Biochemist: How does a binder grip a stretch of strand that mixes charged side chains, aromatic rings and exposed backbone? That is the problem on this TIGR02450 family Trp-rich protein from Prochlorococcus.

The target sequence is: MKWPPTLCWTAPKTINGNRHFQVKAYGGKNEDRWVDIFPTKNKKDIKRISWAKLKSEWTTGWLRLPKDKV

The starting nanobody is: QVQLQESGGGLVQAGGSLRLSCAASGRTDSLQLSGWYRQAPGKEREFVATISRGGSTAYADSVKGRFTISRDNAKNTVYLQMNSLKPEDTAVYYCAADTFDVPPSADVEVLWNYWGQGTQVTVSS

Modelled complex:
């Protein structure tokens, strides 16, 4: 997975009712790289995640979700 | 929402000065961060300067010492004072603003929610 991050992400599990997230900002160097993301449903709810965690645990893009998981 | 309008661009000789203004209107009460970017023909848009609501600033290395970003909260206006202009500064200059509260830094890329339409700055040799 290459830096810088792609725009759209799907969380590995639901977080406060959300699976689909977007990038708001990113920065840092090497091991200190971070990404600020927000759920597509609430652009004000911005959270910081390390790049290492985002690229290893999350999926790029907005995956199609089962009906019961929306 | 928020509308941004740049002004103050124009033609100036190398070594000259210009002051750009970015007036914000609409729902400006929640804006936390403002910035200037520029785009020369055939190049990607690049960072110039950022200022927070609290007055902290950051600059691109190529403009440090020559450009100064400032703000007037009463007028909802952000300024870019450009001194010692060089032909390499020729570009369309865009202001940007956001409710996102992050310390200004040249090493942070922000996906800005609000952009102005741009103002042309041309520096002749």

Structural biologist: The structures and outcomes here all come from computation, with nothing measured. Numbering runs sequentially along each chain, without an antibody scheme. Each design is compared with the best so far, the template.

Biochemist: In the binder's CDR3 loop, Asp98 forms a salt bridge with target Lys24. Does predicted binding get worse or better with D98H?

Structural biologist: Far worse, and no reliable bound pose emerges. Histidine lacks the negative charge that probably holds the lysine.

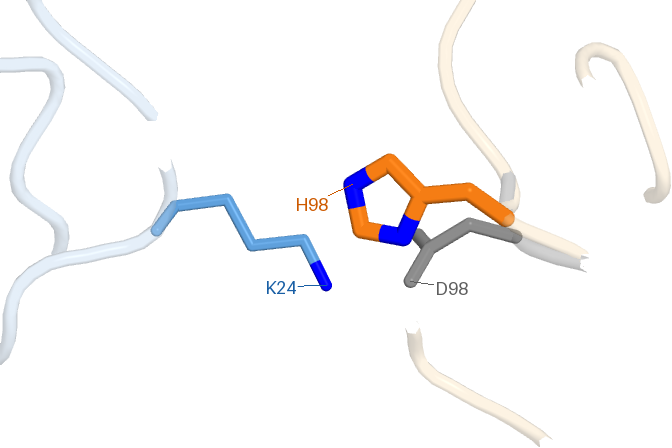
D98H is overlaid on the template's pose near target Lys24, with the old side chain gray, the new one orange and the target blue. Throughout, dashed lines are the polar contacts of just the one model drawn; the text goes by what most predictions agree on, which may be fewer bonds.

Biochemist: Binder Glu109 rests against target Tyr26, and their backbones share a hydrogen bond. Does E109F weaken or strengthen modelled binding?

Structural biologist: It strengthens it greatly, and this becomes the template. Phe109 keeps both contacts, while binder Leu111 gains one with target Leu7. A nonpolar side chain probably suits the tyrosine ring better than a carboxylate does.

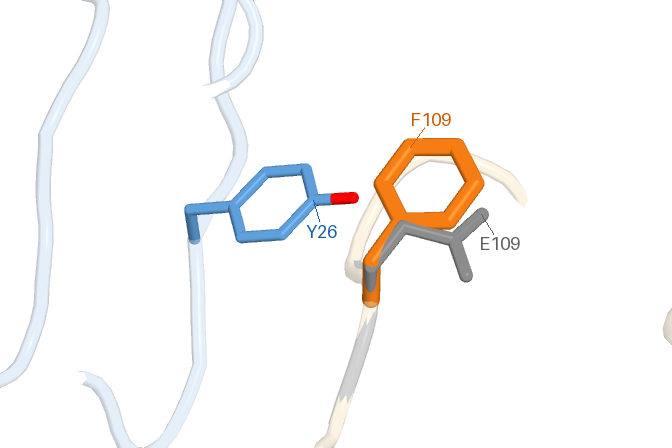
E109F is shown beside target Tyr26.

Biochemist: Binder Val108 sits against target Trp34. Good or bad for predicted binding: V108W?

Structural biologist: Very bad. Trp108 still meets Trp34, but binder Leu111 loses target Leu7. The extra bulk may shift the loop.

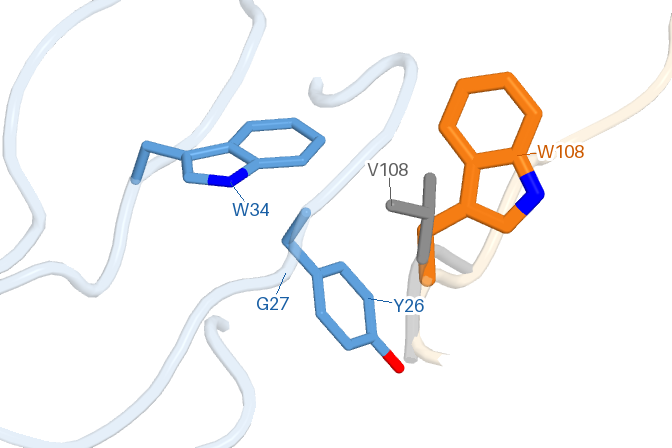
V108W is shown with target Tyr26, Gly27 and Trp34.

Biochemist: Binder Leu111 touches target Leu7, Val23 and Lys24, and its backbone hydrogen-bonds to Lys24. Is L111P predicted to strengthen or weaken binding?

Structural biologist: To weaken it severely, leaving no dependable pose. Proline has no amide hydrogen and restricts the backbone, so it probably disrupts the pairing with the target strand.

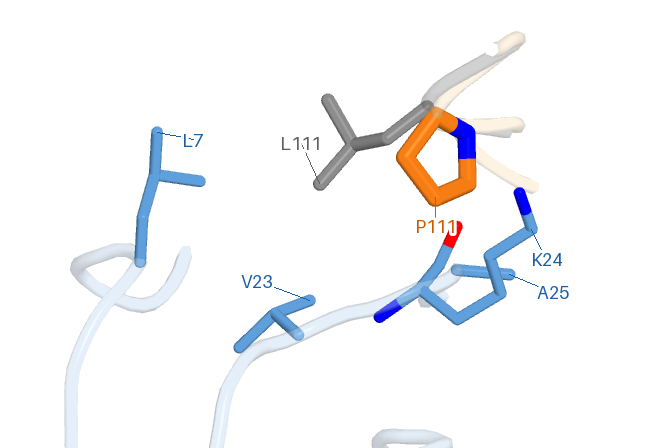
L111P is overlaid on the template's pose by target Leu7, Val23, Lys24 and Ala25.

Biochemist: Binder Asp98 pairs with target Lys24, while binder Phe100 lies against Lys24, Ala25, Asp36 and Ile46. How does D98N+F100L alter the computed interaction?

Structural biologist: It is greatly diminished, and the binder cannot be placed with confidence. Losing the charge, the ring or both could be responsible.

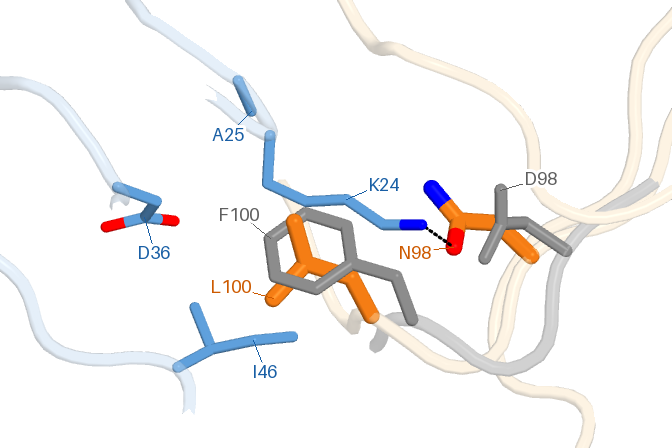
D98N+F100L is shown with target Lys24, Ala25, Asp36 and Ile46.

Biochemist: Binder Asn113 only grazes target Lys24 and Lys43. Is binding expected to get worse or better with N113D?

Structural biologist: Better, so N113D joins E109F in the template. Asp113 makes a salt bridge with Lys24, and turning a loose approach into a direct polar contact probably explains the gain.

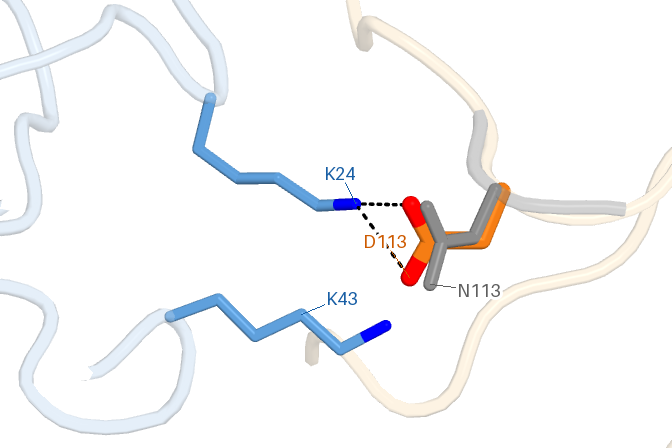
N113D is shown near target Lys24 and Lys43.

Biochemist: Binder Phe109 lies against target Tyr26 and pairs with its backbone. Does F109M weaken or strengthen predicted binding?

Structural biologist: It weakens it. Met109 makes the same contacts, so they don't explain the drop. Its more flexible side chain may cost more to hold in place.

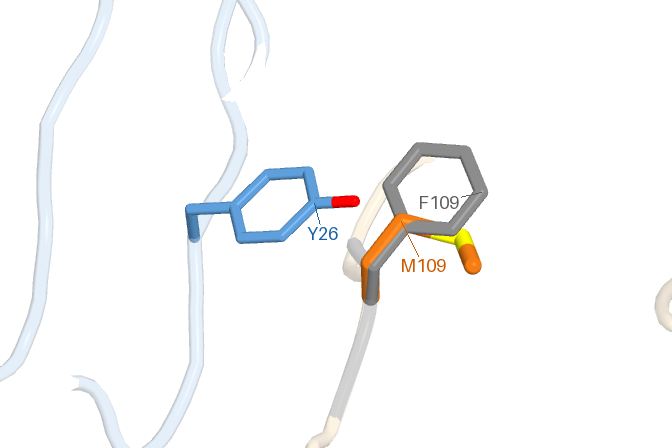
F109M is shown beside target Tyr26.

Biochemist: In this template, binder Leu111 still touches target Leu7, Val23 and Lys24, with backbone hydrogen bonds to the lysine. Good or bad for modelled binding here: L111P?

Structural biologist: Very bad again, with no trustworthy pose. The added salt bridge apparently cannot make up for what proline does to the backbone.

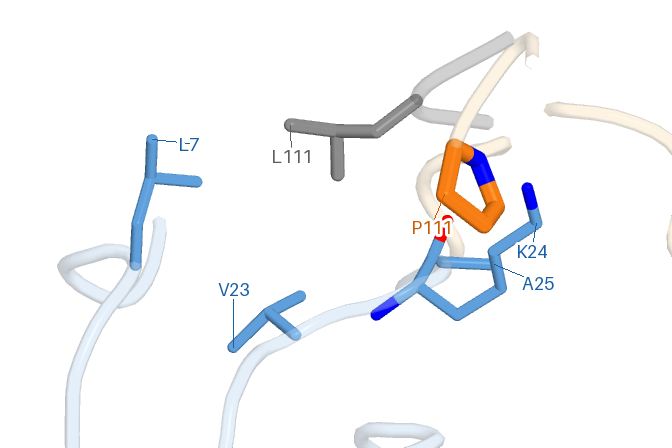
L111P is laid onto this template's pose near target Leu7, Val23, Lys24 and Ala25.

Biochemist: Take that same leucine together with binder Phe100, which contacts target Lys24, Ala25, Asp36 and Ile46. Is F100Q+L111W predicted to strengthen or weaken binding?

Structural biologist: To weaken it sharply. Gln100 keeps Lys24 and Ile46 but loses Ala25 and Asp36, while Trp111 retains the leucine's contacts. The missing ring at 100 is a plausible cause, but so is tryptophan's bulk.

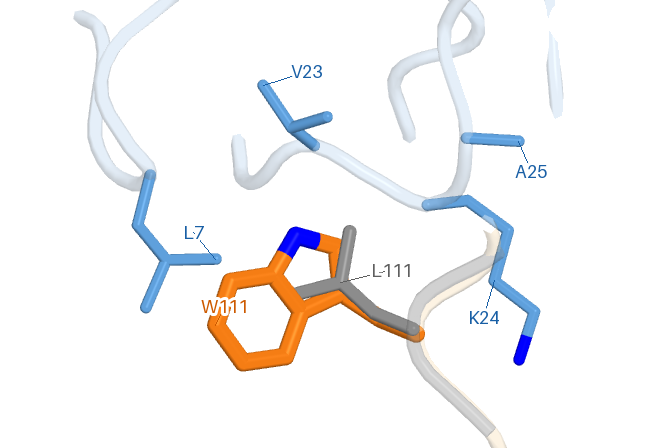
The L111W swap is shown with target Leu7, Val23, Lys24 and Ala25.

Biochemist: Binder Asp107 just brushes target Tyr26, Gly27, Gly28 and Lys29. How does D107W alter the predicted interaction?

Structural biologist: It is much diminished. Trp107 takes over target Trp34 from binder Val108, which now lies against Tyr26 and pairs with its backbone. Binder Phe109 gains target Leu7, and binder Leu111 loses target Val23. This rearrangement may be costly, as may removing a negative charge near Lys29.

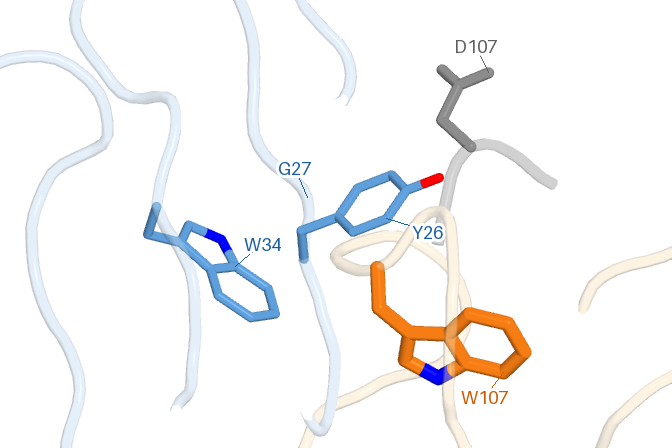
D107W is shown with target Tyr26, Gly27 and Trp34, with the template laid onto the new pose.

Biochemist: At that same lightly engaged Asp107, does computed binding get worse or better with D107H?

Structural biologist: Far worse. His107 leans on target Lys29, with no rearrangement of the other contacts. Both replacements trade a small acid for a ring, which suggests that aspartate's charge or size matters here.

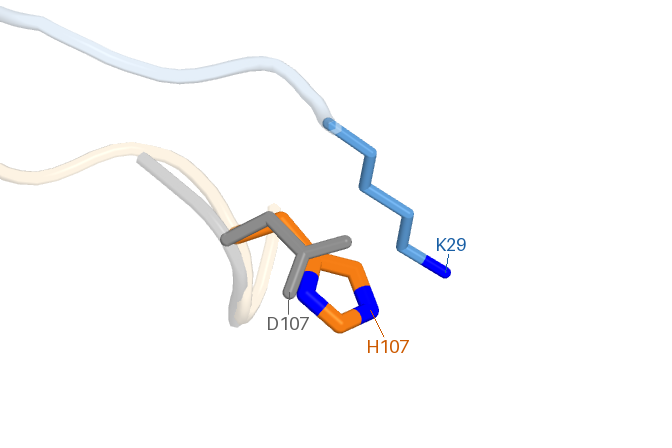
D107H is shown beside target Lys29.

Biochemist: Back to binder Asp98 and its salt bridge with target Lys24. Does D98S weaken or strengthen modelled binding?

Structural biologist: It weakens it drastically, and the pose becomes uncertain. Histidine, serine and, in a paired swap, asparagine all fare badly here, pointing to a need for the carboxylate.

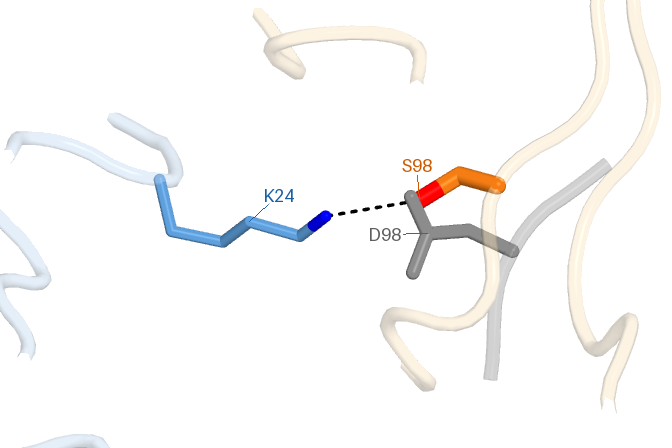
D98S is shown beside target Lys24.

Biochemist: Binder Val110 skims target Lys24 and Ala25, and binder Asp113 bridges to Lys24. Good or bad for predicted binding: V110Y+D113R?

Structural biologist: Very bad, with no convincing placement of the binder. Arginine may be repelled by the nearby lysines, or tyrosine may crowd the strand. This design cannot separate the two.

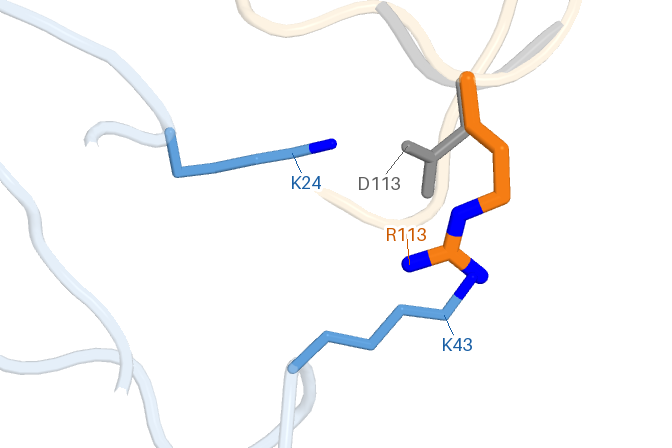
The D113R swap is overlaid on the template's pose near target Lys24 and Lys43.

Biochemist: Binder Phe100 still meets target Lys24, Ala25, Asp36 and Ile46, and binder Leu111 meets Leu7, Val23 and Lys24. Is F100Y+L111I predicted to strengthen or weaken binding?

Structural biologist: To strengthen it, and both swaps enter the template. Tyr100 keeps the ring's contacts and adds a hydrogen bond to Asp36. Ile111 loses Val23 but retains Leu7 and Lys24, including the backbone hydrogen bonds. The new hydroxyl may help, though neither swap can be credited alone.

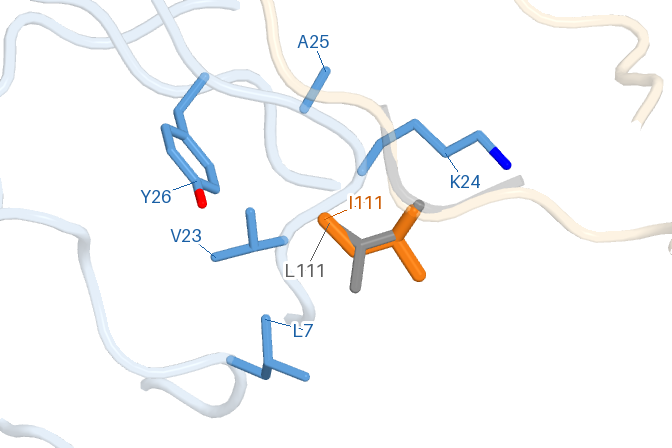
The L111I swap is shown with target Leu7, Val23, Lys24, Ala25 and Tyr26.

Biochemist: Binder Asp113 now forms salt bridges with target Lys24 and Lys43. How does D113S alter the computed interaction?

Structural biologist: It leaves it about the same, and the template keeps aspartate. Ser113 hydrogen-bonds to Lys24, so a direct polar contact may be enough here, even without a charge.

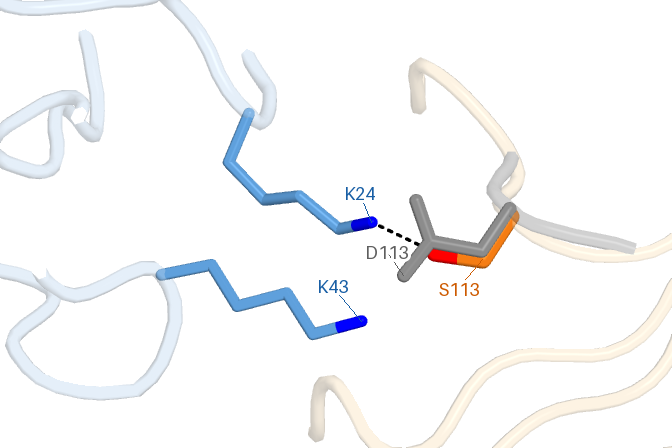
D113S is shown near target Lys24 and Lys43.

Biochemist: Binder Phe109 still has its packing and backbone hydrogen bond with target Tyr26. Does predicted binding get worse or better with F109I?

Structural biologist: Most likely neither, so phenylalanine stays. Ile109 preserves both contacts. An aromatic ring seems optional, and a nonpolar side chain less flexible than methionine may suffice.

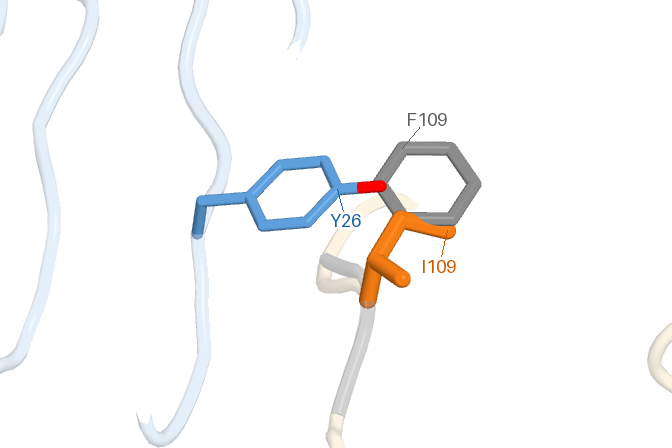
F109I is shown beside target Tyr26.

Biochemist: Which design ranks highest overall?

Structural biologist: The one carrying F100Y+E109F+L111I+N113D. It ranks far above the start and has a confidently predicted interface, in which binder Asp107 also forms a salt bridge with target Lys29.

Its sequence is: QVQLQESGGGLVQAGGSLRLSCAASGRTDSLQLSGWYRQAPGKEREFVATISRGGSTAYADSVKGRFTISRDNAKNTVYLQMNSLKPEDTAVYYCAADTYDVPPSADVFVIWDYWGQGTQVTVSS

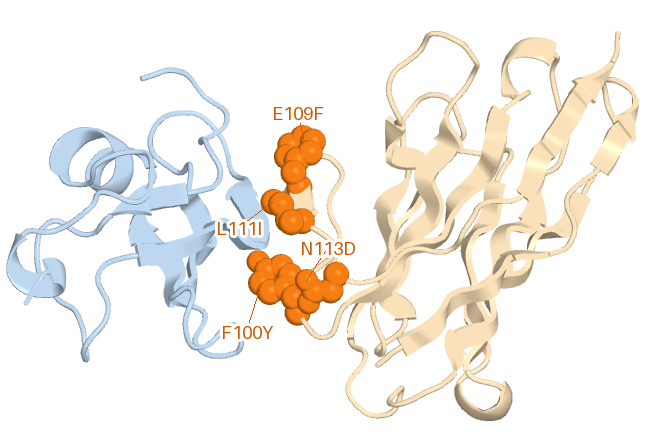
The whole complex is shown with the target pale blue, the binder pale orange and the side chains that differ from the start as orange spheres.

Biochemist: So what does this target want from a binder?

Structural biologist: The predictions favor a CDR3 that pairs its backbone with the target strand, position 109 with Tyr26 and 111 with Lys24, and offers acids to the lysines. Binder Asp98 facing Lys24 and Asp107 facing Lys29 look especially important, while 113 accepts aspartate or serine.

For packing, they favor an aromatic ring at binder position 100, where tyrosine can hydrogen-bond to target Asp36, and a compact valine at 108 against target Trp34. Phenylalanine or isoleucine suits 109, and isoleucine or leucine suits 111. They argue against losing the acid at 98, putting rings at 107 or tryptophan at 108, using glutamate or methionine at 109, and placing proline at 111.